The target was a universal stress protein from Haloferacales, an order of salt-loving archaea; the sequence may cover just one domain.

Target sequence: MSYSILIPVDWSPKSRAAIDHVGAHFPDAAITLLYVINPQIEYSRSLSYPGYTTDAEFKSEADKAERVLEMAFERATDAGFTAIAETVKGLPSKEIVQFAENNDIDHIVMGSHGREGLSRFLLGSTAEEVLRRSPAPVTVVR

Starting nanobody (VHH): QVQLVETGGGLVQPGGSLRLSCTASGFTFEGTTVTWYRQAPGKQRELVAVIYRDDDRTNYTDSVRGRFTISRDNTKNMVYLQMNSLKPEDTAVYYCNVLWGISWGQGTQVTVSS

Co-folded model of the target and the binder:
Amino acid sequence: MSYSILIPVDWSPKSRAAIDHVGAHFPDAAITLLYVINPQIEYSRSLSYPGYTTDAEFKSEADKAERVLEMAFERATDAGFTAIAETVKGLPSKEIVQFAENNDIDHIVMGSHGREGLSRFLLGSTAEEVLRRSPAPVTVVR
Amino acid sequence: QVQLVETGGGLVQPGGSLRLSCTASGFTFEGTTVTWYRQAPGKQRELVAVIYRDDDRTNYTDSVRGRFTISRDNTKNMVYLQMNSLKPEDTAVYYCNVLWGISWGQGTQVTVSS
């Protein structure tokens, strides 16, 4: 079995940096790009109508995953590798750690934070939690 | 309920051809990026081909480029993988999926044997 790397991805530039890092340093790894759908809903009276809520949430969640993972696939191609795409639903740090555990991931490579505007010296809350709880080595790319 | 079913595998001699089909239930392939993966015994699953949602751009892993063609027929709600010039190294279970993640199906076995 090849050395397995998990790359959690989102909309941020740091996700692309993580992909580039893996392409430059791990040319033979088996790579999984993971998008975590966060089920937070700030604005939905549709939650009181299960059938209505279910349909609307599914389309939105699928569209978000599609867009992020398409970007990640294109970036991986530019970096010289291919990967498997996976999507899970839940709290990002928890799902990343759980995925790594359940799939015997050898190494997590991820961005330092998920949004622009953070200091380059600050970790985002997801990266911090993953570093603390990961069952495998973690590389955080700045 | 959303599902994908792969069909069209079989036993074929080197140099032969097969066409795999991916059928969706619970959604339509129009506007959806669809991937084919394969998994040989004792190996991890690997990407074979992708067809992107908006412009039907395609991409392939290097080992199949020029031999395999991914395509979509929105009128039948199907995605295909045409496999030509098959080699023993292509022996694997083949799976289709979408980027937003559906539980993997059973796949379809392709065996290339002389």
């Amino acid at each position: 079995m090849s050395y397995s790397i998990l790359i959690p991805v989102d909309w941020s530039p740091k996700s692309r940096a993580a992909i580039d890092h893996v392409g430059a340093h791990f040319p033979d790894a088996a790579i999984t790009l993971l998008y975590v759908i966060n089920p937070q809903i700030e604005y939905s009276r549709s939650l009181s109508y299960p059938g209505y809520t279910t349909d609307a949430e599914f389309k939105s969640e699928a569209d978000k995953a599609e867009r992020v993972l398409e970007m990640a696939f294109e970036r991986a191609t530019d970096a010289g590798f291919t990967a498997i795409a996976e999507t899970v639903k839940g709290l990002p740090s928890k799902e990343i750690v759980q995925f790594a555990e359940n799939n015997d991931i050898d190494h997590i490579v991820m961005g330092s934070h998920g949004r622009e505007g953070l200091s380059r010296f600050l970790l985002g809350s997801t990266a911090e939690e993953v570093l603390r709880r990961s069952p495998a080595p973690v590389t955080v790319v700045r | 309920q959303v599902q994908l079913v792969e069909t069209g595998g079989g036993l074929v001699q080197p140099g032969g051809s097969l066409r795999l089909s991916c059928t969706a239930s619970g959604f339509t392939f129009e506007g959806t990026t669809v991937t084919w993966y394969r998994q040989a015994p004792g190996k991890q699953r690997e990407l074979v081909a992708v067809i992107y949602r908006d412009d039907d751009r395609t991409n392939y892993t290097d080992s199949v480029r020029g031999r395999f063609t991914i395509s979509r027929d929105n009128t039948k709600n199907m995605v295909y993988l045409q496999m030509n010039s098959l080699k023993p190294e292509d022996t694997a279970v083949y799976y289709c999926n979408v980027l937003w993640g559906i539980s993997w199906g059973q796949g379809t076995q392709v065996t290339v044997s002389s």

The site comprised an acidic helix, from Ala62 to Thr77, and the neighbouring strand, from Ile84 to Lys89, with the target's N-terminus at one edge. Numbering is sequential along each chain and follows no antibody scheme. All structures and binding outcomes here were computed, not measured. Each trial mutated the best binder so far, called the reference, and was compared with it.

Trial 1 made V50K+Y52L in CDR2. Binder Val50 had grazed target Phe73, and Tyr52 had rested against target Glu70 and Glu74. The pair left the binder far less sticky in the prediction. No reliable pose emerged, though a charge beside Phe73 and the loss of an aromatic ring were both plausible costs.

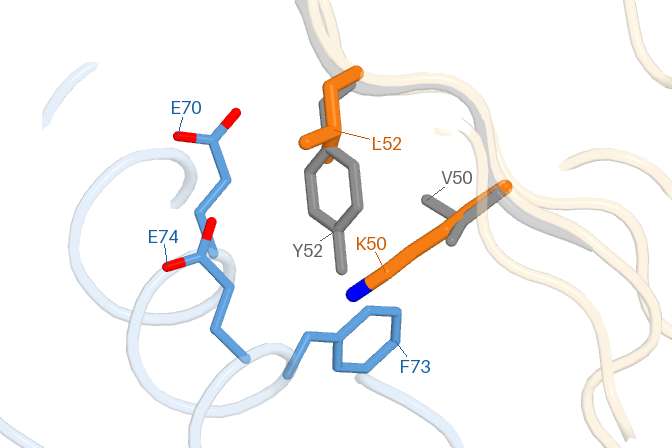
V50K+Y52L laid onto the earlier design's pose near target Glu70, Phe73 and Glu74, with old side chains gray, new ones orange and target residues blue. In every panel, a dashed line is a polar contact in that particular model; some don't hold up in repeat predictions, and the text doesn't count them.

Trial 2 made T32H+T33N+R57Y. In CDR1, Thr32 had brushed target Glu66, while Thr33 had hydrogen-bonded to target Glu66 and Glu70. Arg57 in CDR2 had formed a salt bridge with target Glu74. For this variant, predicted affinity fell steeply. Its placement was uncertain, but Tyr57 could not have kept the salt bridge, and Asn33 may have fitted the glutamates poorly.

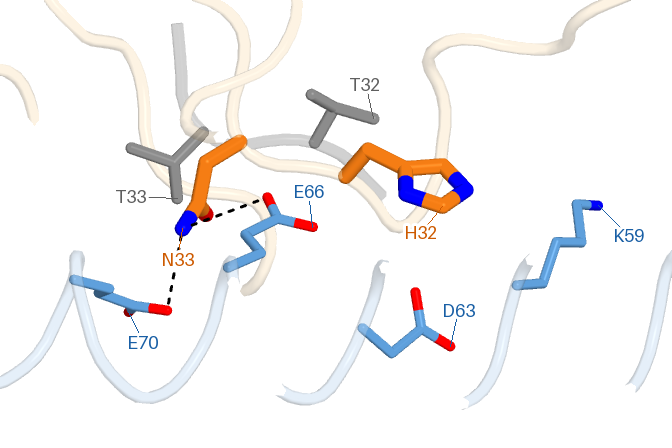
T32H and T33N near target Asp63, Glu66 and Glu70.

Trial 3 made T33R+Y52H+L99Y. Thr33 and Tyr52 had met the helix glutamates, and Leu99 in CDR3 had nestled among target Glu66, Leu69, Glu70 and Phe73, its backbone bonded to target Thr87. Modelled binding went sharply down. No dependable complex was found; crowding by Arg33 or burial of the Tyr99 hydroxyl might have contributed.

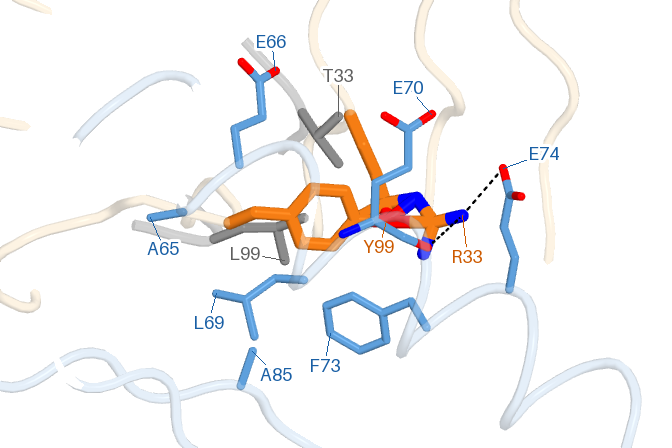
L99Y and T33R near target Glu66, Leu69, Glu70, Phe73 and Ala85.

Trial 4 made T33S+Y52V, shrinking two residues that had both leaned on target Glu70. With these mutations, binding was expected to drop a long way. The pose was again unresolved. Serine kept a hydroxyl, so lost packing at either position was a reasonable guess.

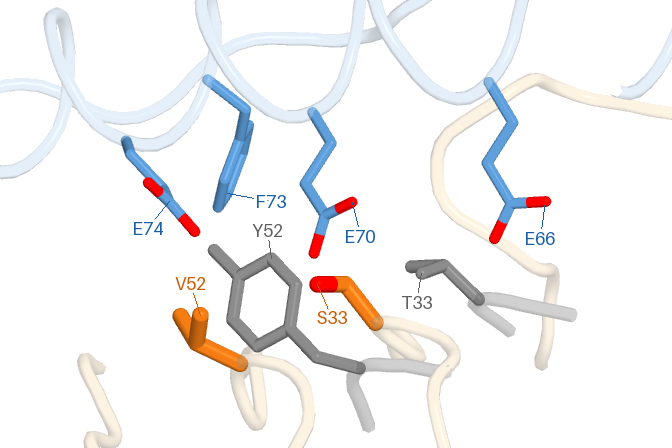
T33S+Y52V near target Glu66, Glu70, Phe73 and Glu74.

Trial 5 made R57K+L99F. Arg57 had paired with target Glu74, and Leu99 had lain between the target's helix and strand. Following these mutations, predicted binding was enhanced, and the variant became the reference. Lys57 kept the salt bridge, while Phe99 kept leucine's contacts and also reached target Ala85. Binder Leu47 and Val50 settled against target Phe73, although binder Asp54 drew near the like-charged target Glu70. The larger ring probably filled the hydrophobic patch better, but this trial could not separate the two mutations.

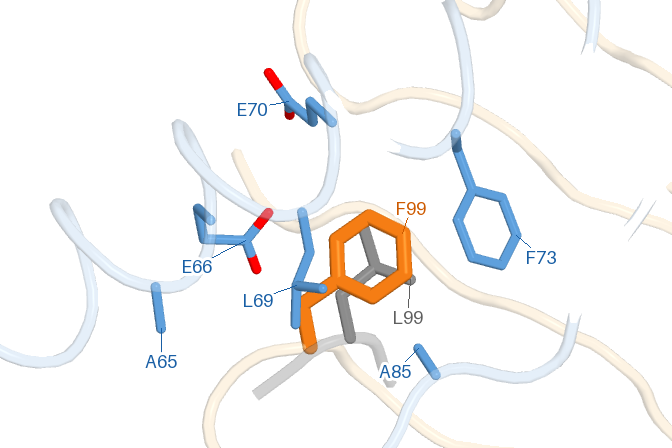
L99F near target Glu66, Leu69, Glu70, Phe73 and Ala85.

Trial 6 made T32E+R53K. Thr32 had sat at the edge of target Glu66, and Arg53 in CDR2 had bridged target Asp63 and Glu70, close to target Arg67. The pair rendered the modelled binder much less sticky, with no trustworthy pose. Glu32 may have been repelled by the acidic helix, and lysine may have spanned the two carboxylates less well than arginine.

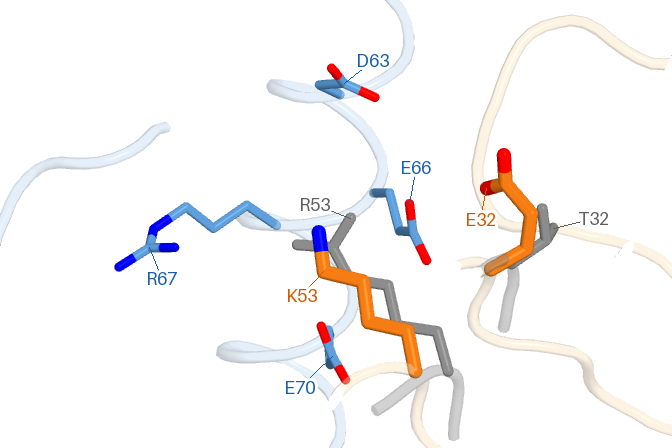
T32E+R53K near target Asp63, Glu66, Arg67 and Glu70.

Trial 7 made T33A+K57R. Thr33 had bonded to target Glu66 through both backbone and side chain, and Lys57 had paired with target Glu74. Computed affinity fell far below the reference. Ala33 retained only the backbone bond, and binder Thr35 left target Phe73. Since Arg57 formed salt bridges with both target Glu70 and Glu74, losing the threonine seemed the likelier cause.

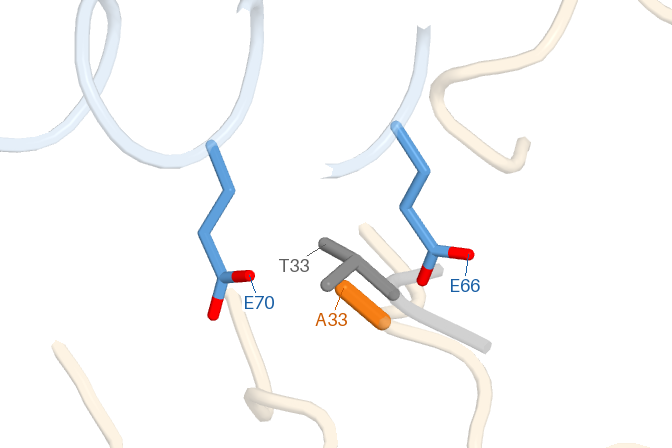
T33A near target Glu66 and Glu70.

Trial 8 made T32H+V34I+T58I. Thr32 had only skimmed target Glu66, and neither Val34 in CDR1 nor Thr58 in CDR2 had held a lasting target contact. Predicted binding went up, and this variant became the reference. His32 lay against Glu66 and hydrogen-bonded to it. Binder Thr33 gave up its side-chain bond to Glu66 but leaned on target Glu70, binder Arg53 gained a salt bridge to Glu66, and binder Thr35 lost target Phe73. Histidine's longer reach offered an explanation, though the isoleucines, still off the interface, could have helped indirectly.

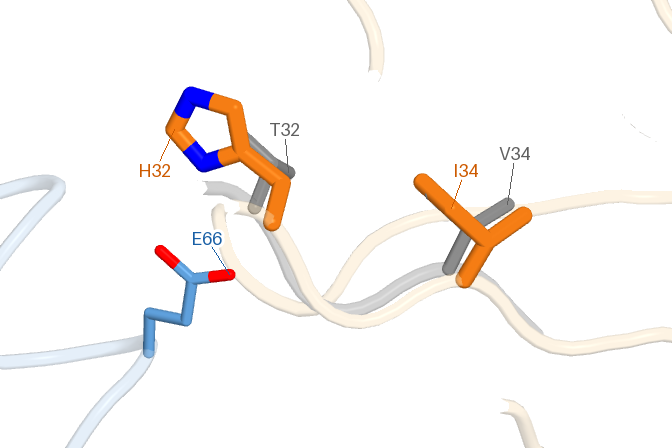
T32H and V34I, with target Glu66.

Trial 9 made G31N alone, at a CDR1 glycine that had had only glancing contact with target Glu66. With this mutation, binding was predicted to go down substantially. Asn31 made no closer contact, while binder Val50 lost target Phe73 and binder Arg53 lost its bridge to Glu66. The loop may have needed a backbone shape that glycine adopts most easily.

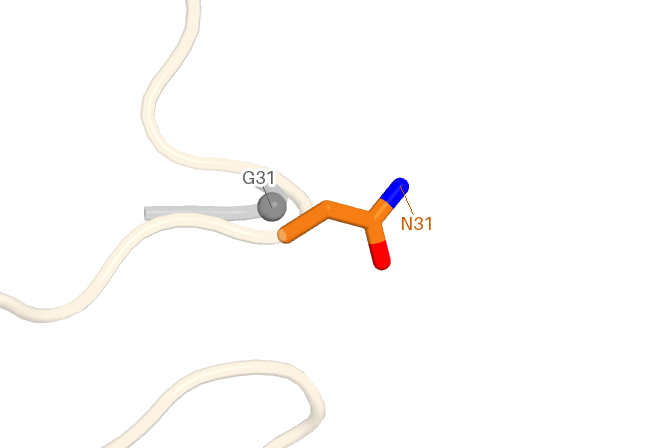
G31N, with no target residue close enough to be drawn.

Trial 10 made G31N+Y52L. Gly31 had bordered target Glu66, and Tyr52 by now covered target Glu70, Phe73 and Glu74. Following these mutations, modelled binding was greatly reduced. Leu52 reached only Glu74, and framework Gln44 lost its bond to the backbone of target Ser2. Leucine covered less of the helix, but G31N was costly enough alone to obscure its effect.

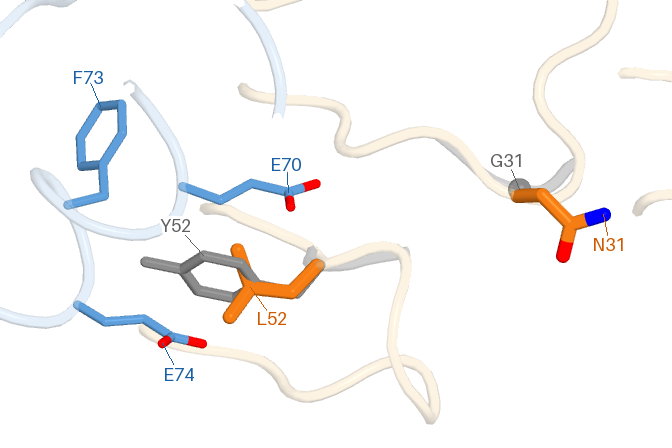
G31N+Y52L, with target Glu70, Phe73 and Glu74.

Trial 11 made Y52F+N59D in CDR2. Tyr52 had lain along the target helix, and Asn59 had hydrogen-bonded to target Thr77. The prediction made this binder far less sticky. Phe52 preserved the ring contacts, but Asp59 lost the hydrogen bond, and binder Arg53 moved near target Arg67. Swapping an amide for a negative charge beside an acidic surface was the more visible problem, although the missing tyrosine hydroxyl could also have mattered.

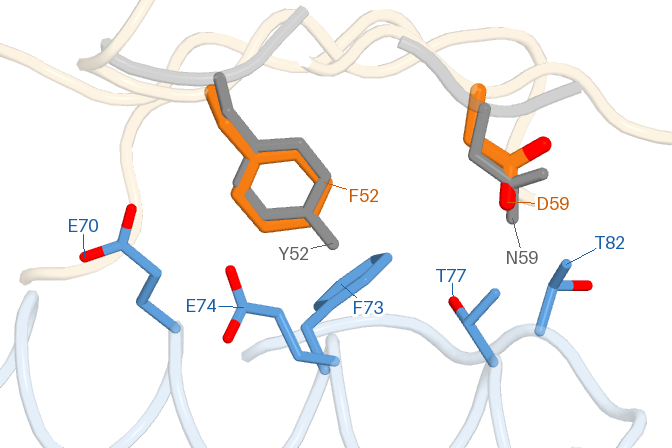
Y52F+N59D near target Glu70, Phe73, Glu74, Thr77 and Thr82.

Trial 12 made G101L in CDR3, where the glycine had hardly reached target Thr87. Predicted affinity rose, and the variant became the reference. Leu101 itself scarcely met Thr87. Instead, binder Thr35 and Tyr37 closed onto target Phe73, and framework Arg45 formed a salt bridge with target Glu86, while binder Arg53 released target Glu66. The benefit was probably indirect, perhaps from a less flexible CDR3 that seated the framework better.

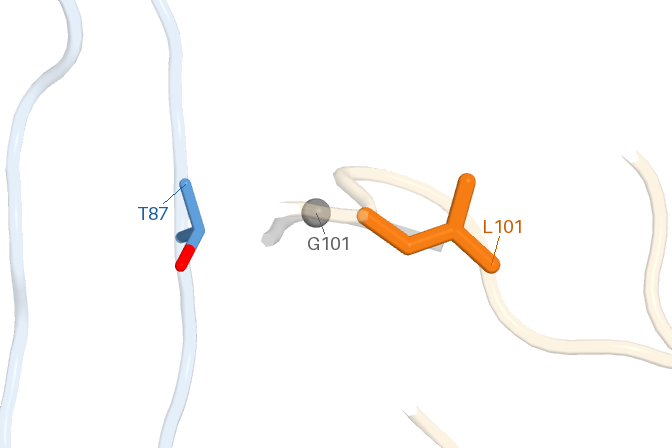
G101L beside target Thr87.

Trial 13 made K57R alone, at the lysine paired with target Glu74. Computed binding stayed about level, and the reference was kept. Arg57 held the same salt bridge, and binder Arg53 regained target Glu66. Either positive residue apparently served, which pointed to L99F as the source of the gain in trial 5 and T33A as the source of the loss in trial 7.

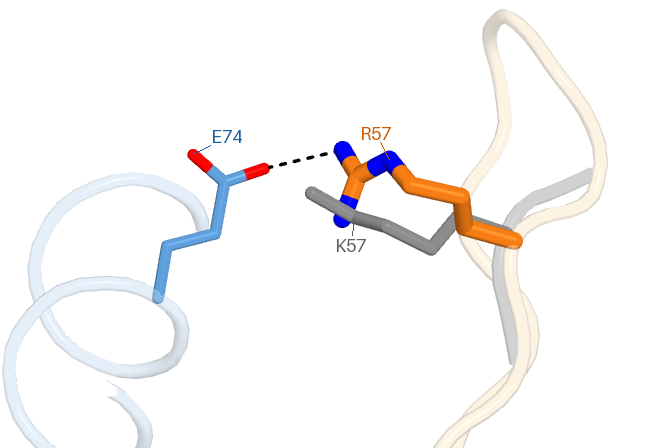
K57R beside target Glu74.

Trial 14 made T33M+Y52R+D55G. Thr33 had bonded to target Glu66 and Glu70, Tyr52 had covered target Glu70, Phe73 and Glu74, and Asp55 in CDR2 had had no stable contact. With these mutations, expected binding dropped heavily. Met33 touched Glu70 without hydrogen bonding, and Arg52 formed a salt bridge with Glu74 but left Glu70 and Phe73. The contacts that binder Thr35, Tyr37 and Arg45 had gained in trial 12 disappeared. Added charge attraction apparently could not make up for the poorer fit.

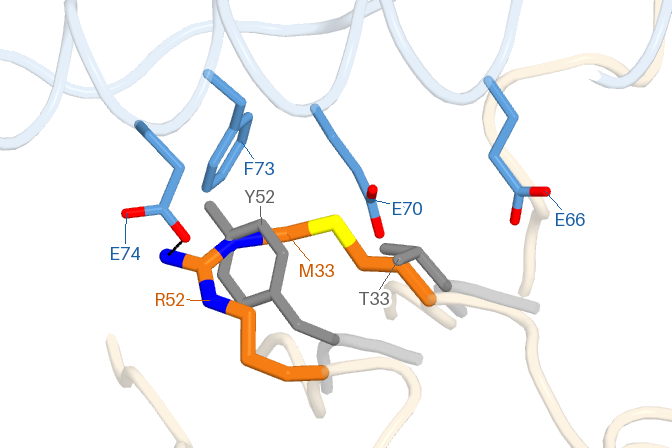
T33M and Y52R near target Glu66, Glu70, Phe73 and Glu74.

Trial 15 made L101F+I102T in CDR3. Leu101 had grazed target Thr87, and Ile102 had rested on target Thr87 and Lys89. Following these mutations, predicted binding was essentially unaltered, so the reference stayed. Both new residues kept their predecessors' contacts, suggesting a tolerant edge of the interface.

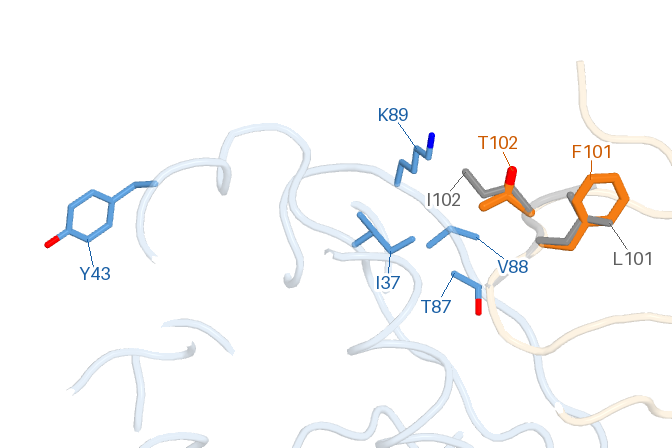
L101F+I102T near target Tyr43, Thr87, Val88 and Lys89.

The best design overall came from trial 12 and carried T32H+V34I+R57K+T58I+L99F+G101L. It had a confidently modelled interface and was predicted to bind far better than the start.

Final sequence: QVQLVETGGGLVQPGGSLRLSCTASGFTFEGHTITWYRQAPGKQRELVAVIYRDDDKINYTDSVRGRFTISRDNTKNMVYLQMNSLKPEDTAVYYCNVFWLISWGQGTQVTVSS

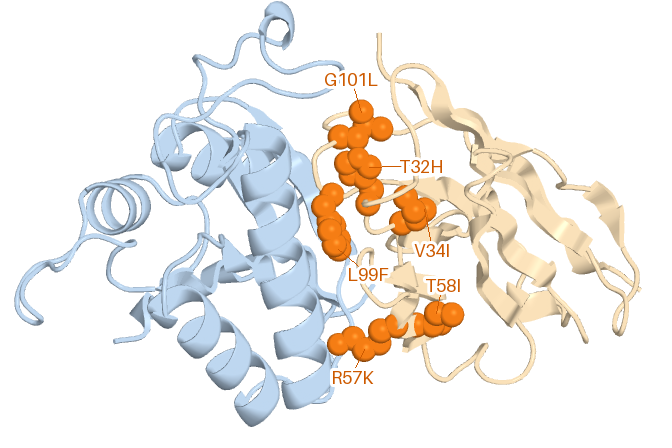
The final complex, with the target pale blue, the binder pale orange and the side chains that differ from the start as orange spheres.

The predictions favored hydrophobic coverage of target Leu69, Phe73 and Ala85, with phenylalanine at binder position 99 and Thr35, Tyr37, Leu47, Val50 and Tyr52 gathered around Phe73. Along the acidic helix they favored hydrogen-bond donors and positive charges: binder His32 and Thr33 for target Glu66 and Glu70, Arg53 for target Asp63 and Glu70, lysine or arginine at 57 for target Glu74, and neutral Asn59 for target Thr77. Framework Tyr37, Arg45 and Trp104 held the target strand. Binder position 101 did better with leucine than glycine, and appeared to accept phenylalanine too.

The predictions disfavored replacing binder Gly31 with asparagine. Every variant that replaced Thr33 or Tyr52, or added an acidic residue facing the helix, also fared much worse, although those mutations were always tested alongside others.